Side-chain edits in a minibinder against a four-helix bundle protein

The target was a four-helix bundle protein from the Bacteroidota/Chlorobiota group.

Target sequence: MTDRGSVESYRDLEVWQRGIVLVERVYAVTDDFPDREQYELTSQLRRAVVAIPSNIAEGWGYSSRDQYVYYLEQARSSLLEVETQIIIAERLSYVTEETRDELLEQTTVESKMLLSLMRSLQS

Starting binder sequence: SDDEIVAKFNPEEAAQYILNFQRSIVEAGGWNRESDDAVAVLILAAAKYFGKTPSEIINLIEKAKQ

This is the structural model for those sequences.
Amino acid sequence: MTDRGSVESYRDLEVWQRGIVLVERVYAVTDDFPDREQYELTSQLRRAVVAIPSNIAEGWGYSSRDQYVYYLEQARSSLLEVETQIIIAERLSYVTEETRDELLEQTTVESKMLLSLMRSLQS
Amino acid sequence: SDDEIVAKFNPEEAAQYILNFQRSIVEAGGWNRESDDAVAVLILAAAKYFGKTPSEIINLIEKAKQ
Repeated sequence: MTDRGSVESYRDLEVWQRGIVLVERVYAVTDDFPDREQYELTSQLRRAVVAIPSNIAEGWGYSSRDQYVYYLEQARSSLLEVETQIIIAERLSYVTEETRDELLEQTTVESKMLLSLMRSLQS
Repeated sequence: SDDEIVAKFNPEEAAQYILNFQRSIVEAGGWNRESDDAVAVLILAAAKYFGKTPSEIINLIEKAKQ
């Protein structure tokens, strides 16, 4: 029995599910980036966004609250990288302002959920 | 200005400056769209000034974390 109450798997966590949706969106959006970015910004952004649900899942697997919070902090760090790189992509004209704003709305919701979860574990 | 800030550094120093700037905003509880914009602008300014890609500056920031 885990310390996570009635949640049976990290896959039941909304914050994880939204992280997966964000991964799918970023992969779709970066498919249209210039080929010169394939091993640069495209690769970096994809790596950062995958780390979000990956770290949530990793943290869930620990019985320690401190370890869980540590991995949630790593997920939040990756989310900051994604937000910054989405803004860079828009400034480079790889995405439209509308696409940037759509993605940043999703990252804002994810950020609020991560913070709420982290605070609940530290109280 | 952002151009004036990066002109004082080599690329590794600029990356460290950007990392410290981002950390100070997060520690102050001020992480938001405006601070994300500021970090993005600093990365782009450093890339332009040093003749590097934004990705290369991002890599230097990641290296500075280690």

All structures and effects on binding are a model's predictions, plausible perhaps, but never measured.

1. Ile58His was predicted to be very harmful relative to the starting design, which remained the baseline. In binder helix 4, isoleucine had rested against the target's Gln44 and Gln85. With histidine, the binder could not be placed reliably, suggesting that a flat, polar ring was a poor substitute for a branched hydrocarbon here.

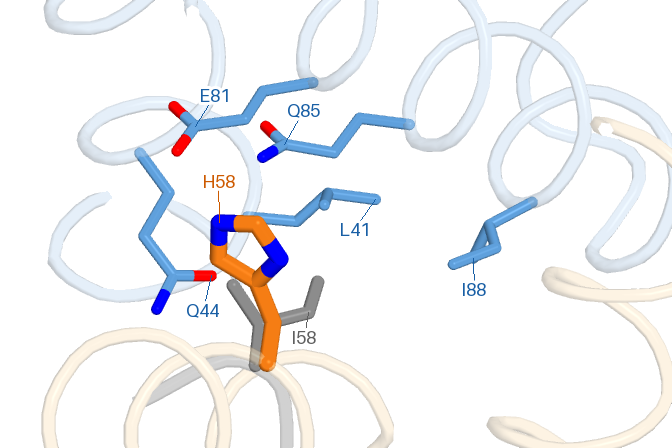
Ile58His overlaid on the baseline pose, with the old side chain gray, the new one orange, and target residues including Gln44, Gln85 and Ile88 blue. These views use one predicted model apiece and draw its polar contacts as dashes; only those that persist from model to model count as bonds in the text.

2. With Val41Asp, computed binding went up sharply. Valine, in binder helix 3, had only grazed the target's Arg91, whereas aspartate formed a salt bridge with it. Pairing opposite charges probably outweighed the loss of a contact between binder Trp31 and target Ser111. This variant became the baseline.

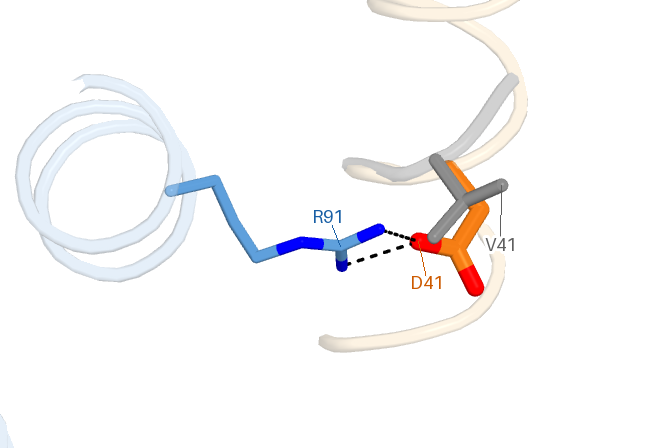
Val41Asp beside the target's Arg91.

3. Asn59Lys was predicted to be harmless but no help. In binder helix 4, asparagine's hydrogen bond to target Gln44 gave way to a salt bridge from lysine to target Glu40. One polar interaction apparently paid for the other, and the baseline kept asparagine.

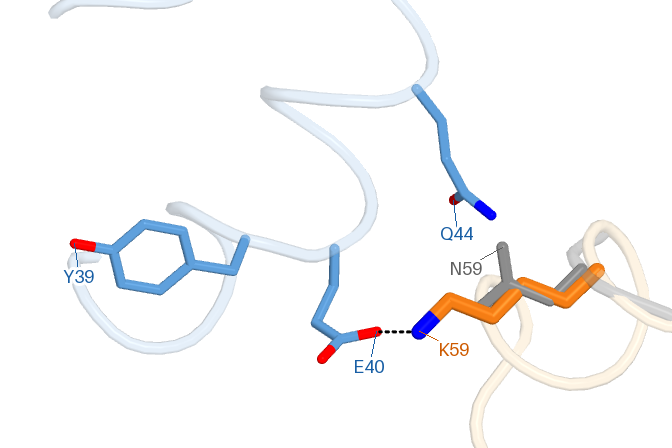
Asn59Lys with the target's Tyr39, Glu40 and Gln44.

4. Ala40Gly was expected to reduce affinity greatly and was not kept. Alanine's methyl group, on binder helix 3, had nestled against target Ile87; glycine made only glancing contact with the target's Thr84, Ile88 and Arg91. Both the lost hydrophobic packing and glycine's tendency to destabilize helices may have contributed.

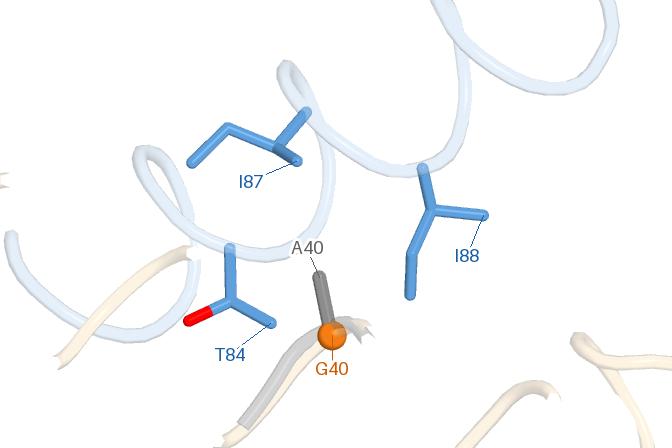
Ala40Gly among the target's Thr84, Ile87 and Ile88.

5. Ser55His was predicted to be severely damaging. Serine, in binder helix 4, had hydrogen-bonded to the target's Glu40 and Gln44. Histidine still bonded to both and added contacts, although a backbone hydrogen bond with Gln44 disappeared. The contacts alone did not readily explain so large a drop. Serine stayed.

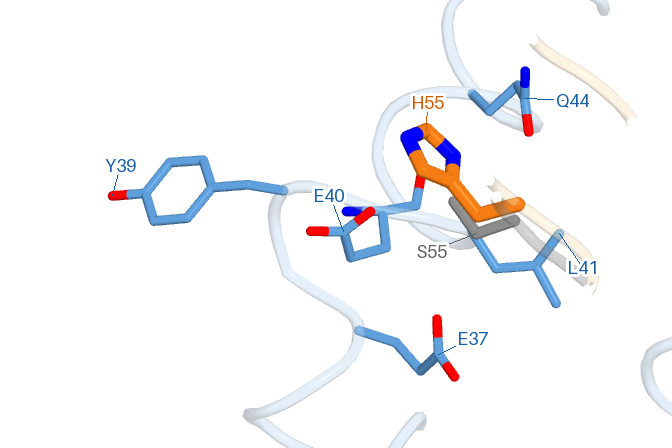
Ser55His with target residues including Glu40, Leu41 and Gln44.

6. Computed binding fell steeply with Ser55Lys, leaving the baseline unchanged. Lysine might in principle have paired with target Glu40, but serine's hydrogen-bonded arrangement was replaced by no dependable model of the complex. Together with the histidine variant, this suggested that the site needed a small side chain.

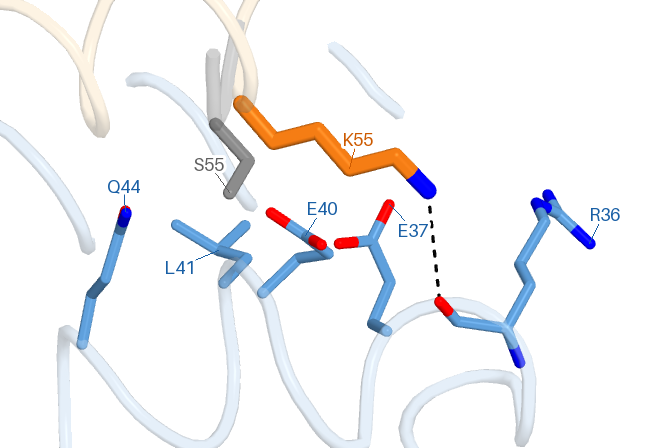
Ser55Lys with target residues including Glu37, Glu40 and Gln44.

7. Glu62Trp was predicted to be tolerated, without benefit, and was not carried forward. The edit removed a negative charge on binder helix 4 near target Glu81, but tryptophan scarcely reached that residue. Shifts elsewhere may have cancelled out: target Ile88 gained contact with binder Ile58 and lost it with binder Leu44, while binder Lys65 gained a hydrogen bond to target Ser77 and binder Asn59 lost its bond to target Gln44.

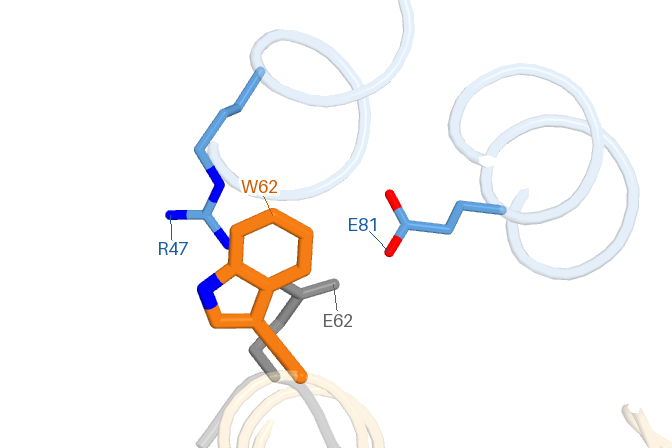
Glu62Trp near the target's Arg47 and Glu81.

8. For Ala40Leu, the prediction was a large loss of affinity, so alanine was retained. It had fitted against target Ile87, whereas the leucine variant yielded no trustworthy bound arrangement. Since glycine had also fared badly, the site probably had room for a methyl group and little more.

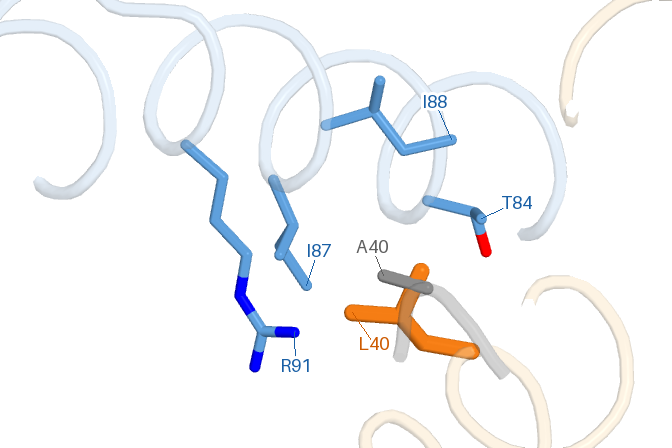
Ala40Leu among the target's Thr84, Ile87, Ile88 and Arg91.

9. Trp31Val was expected to enhance affinity. From a binder loop, tryptophan had lain across the target's Arg76, Leu79, Leu80 and Glu83, hydrogen-bonding to the last. Valine touched only Leu80, but binder Val26 gained a backbone hydrogen bond with target Arg76 and contact with target Ser77. The smaller residue may have let the neighboring helix settle against the target. The edit joined Val41Asp in the baseline.

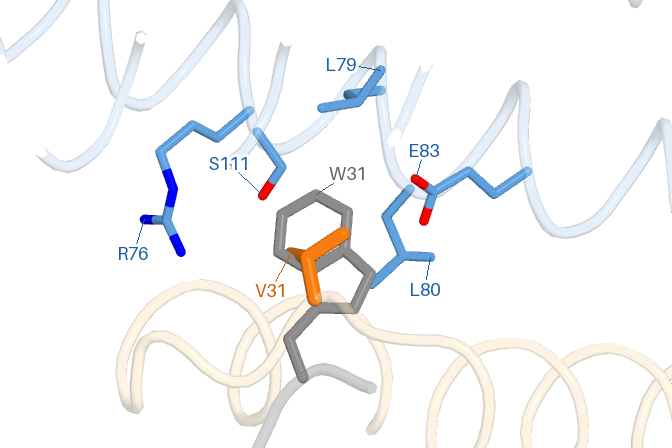
Trp31Val with the target's Arg76, Leu79, Leu80, Glu83 and Ser111.

10. Ile58Glu sent computed binding far down and was discarded. Isoleucine had packed against the target's Gln44 and Gln85, but with glutamate the binder's placement became uncertain, as it had with histidine. The position seemed to need a nonpolar side chain even though its partners were polar.

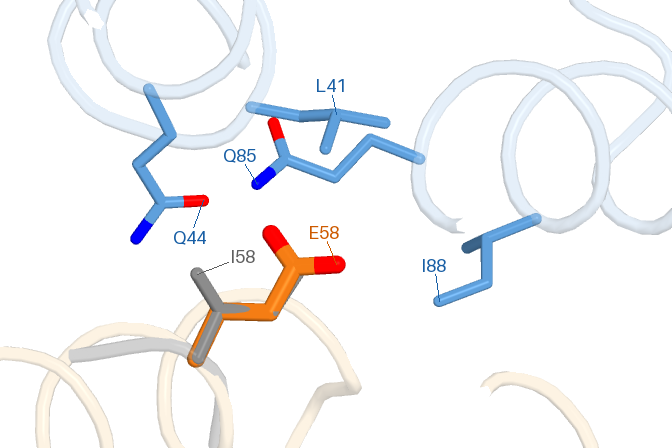
Ile58Glu overlaid on the baseline pose, with the target's Leu41, Gln44, Gln85 and Ile88.

11. Val31Gln was predicted to be harmful. Glutamine preserved valine's contact with target Leu80 and added a hydrogen bond to target Glu83. However, binder Val26 lost its hold on the target's Arg76 and Ser77, and binder Asp36 no longer packed against Glu83. The new bond apparently did not repay these losses, and the baseline kept valine.

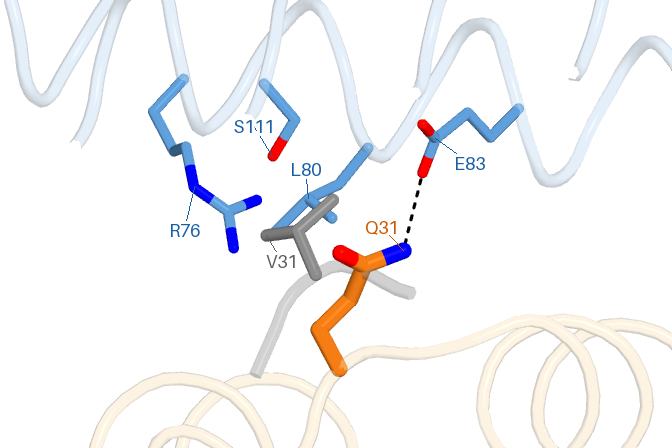
Val31Gln with the target's Arg76, Leu80, Glu83 and Ser111.

12. Asp37Glu left computed binding about level and was not adopted. Aspartate, in binder helix 3, had formed a salt bridge with target Arg91, while the longer glutamate only brushed that residue and target Ile87. This bridge seemed dispensable, perhaps because binder Asp41 already paired with the same arginine.

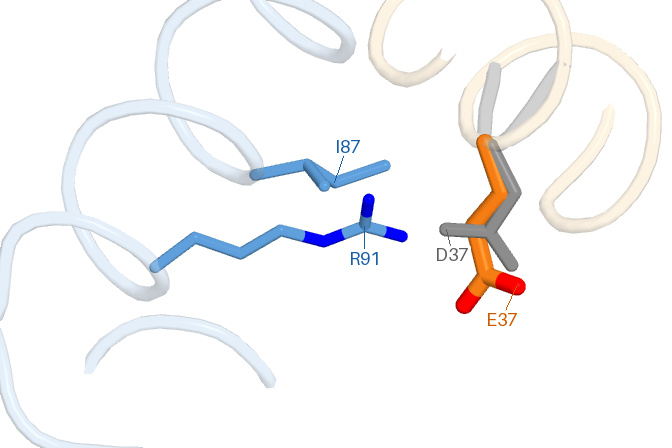
Asp37Glu beside the target's Ile87 and Arg91.

13. Asp36Ala was predicted to be advantageous. In binder helix 3, aspartate had pressed a negative charge against target Glu83; alanine kept the contact without the charge. Binder Val26 also reached target Glu73, and binder Val31 gained contact with target Leu79 and a backbone hydrogen bond with target Ser111. Relieving the repulsion probably allowed a closer fit. This variant became the baseline.

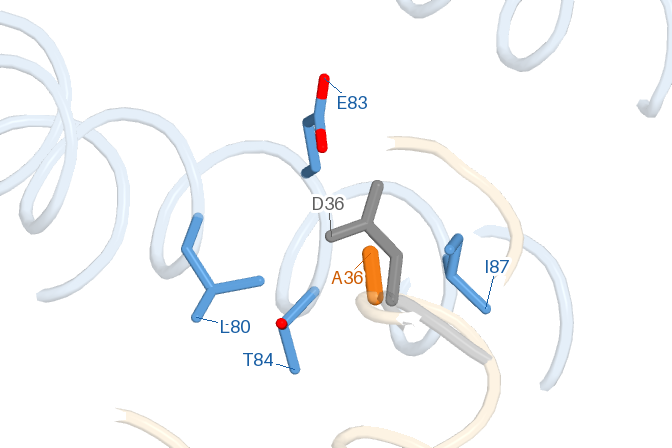
Asp36Ala with the target's Leu80, Glu83, Thr84 and Ile87.

14. Little change in affinity was expected from Asp37Leu. The binder gave up a salt bridge to target Arg91 and instead laid leucine against target Ile87. As with glutamate, losing this bridge appeared to cost little, but the baseline kept aspartate.

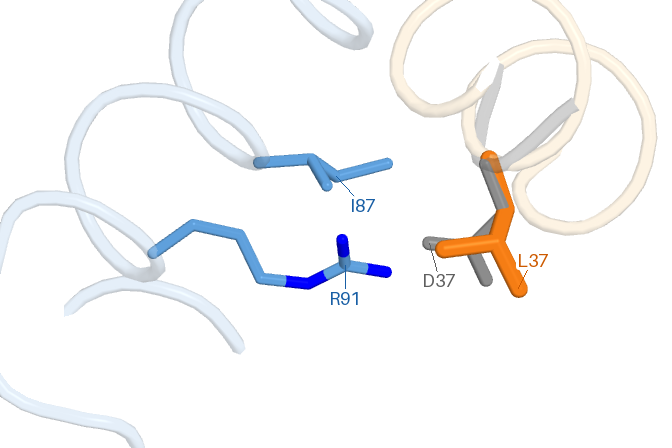
Asp37Leu beside the target's Ile87 and Arg91.

15. Pro54Ala was predicted to be harmless, though it brought no gain and was not kept. Proline, in binder helix 4, had sat against the target's Ile88 and Leu92, whereas alanine only skimmed Ile88. That packing presumably contributed little.

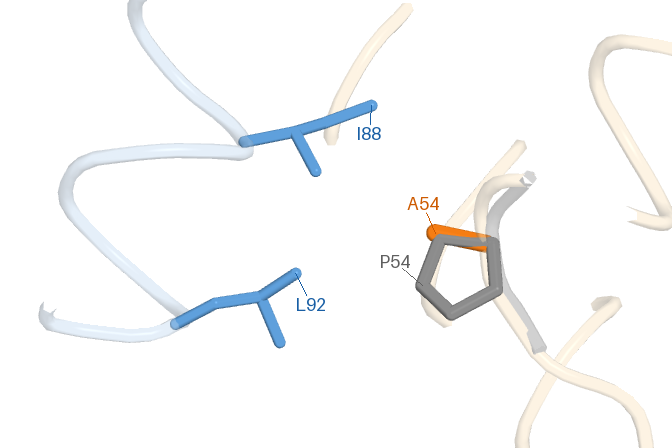
Pro54Ala near the target's Ile88 and Leu92.

16. Computed binding hardly moved with Glu62Arg, and the baseline stood. Glutamate had been near the target's negative Glu81, while arginine lay near its positive Arg47. Reversing the charge probably exchanged one repulsion for another.

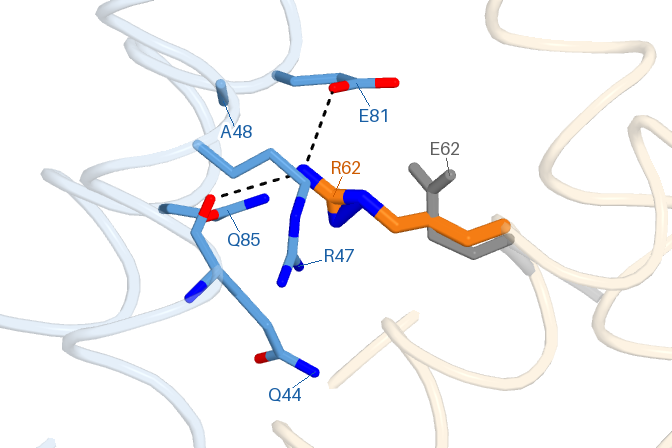
Glu62Arg with target residues including Arg47, Glu81 and Gln85.

The best design overall was variant 13, which carried Val41Asp, Trp31Val and Asp36Ala. It was predicted to bind far better than the start, with a confidently modelled interface.

Final binder sequence: SDDEIVAKFNPEEAAQYILNFQRSIVEAGGVNRESADAVADLILAAAKYFGKTPSEIINLIEKAKQ

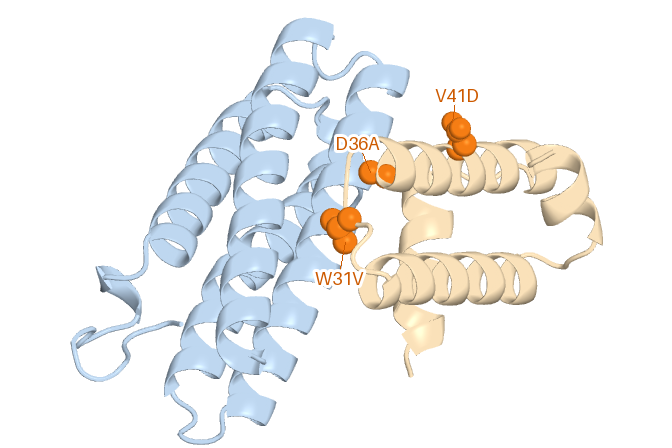
The whole final complex, with the target pale blue, the binder pale orange, and side chains that differ from the start as orange spheres.

Against this target, the predictions favored a binder whose helix 3 matched both the shape and the charges of the surface. Binder Val39, Ala40, Ile43 and Leu44 covered the target's Thr84, Ile87 and Ile88. Of those four only position 40 was varied, and it strongly preferred alanine to the smaller glycine or the larger leucine. Beside that patch, the favored choices were an acid at binder position 41, facing target Arg91, and a small neutral residue at position 36, facing target Glu83.

Around target Gln44, the predictions favored a small hydrogen-bonding serine at binder position 55 and a nonpolar isoleucine at 58. At binder loop position 31, compact valine against target Leu80 did better than tryptophan or glutamine, although both of those offered a hydrogen bond to target Glu83. Binder positions 37, 54, 59 and 62 were indifferent to the edits tried. The features to avoid in the binder were bulk at 40 or 55, glycine at 40, a polar or charged side chain at 58, a long one at 31, and an acid at 36.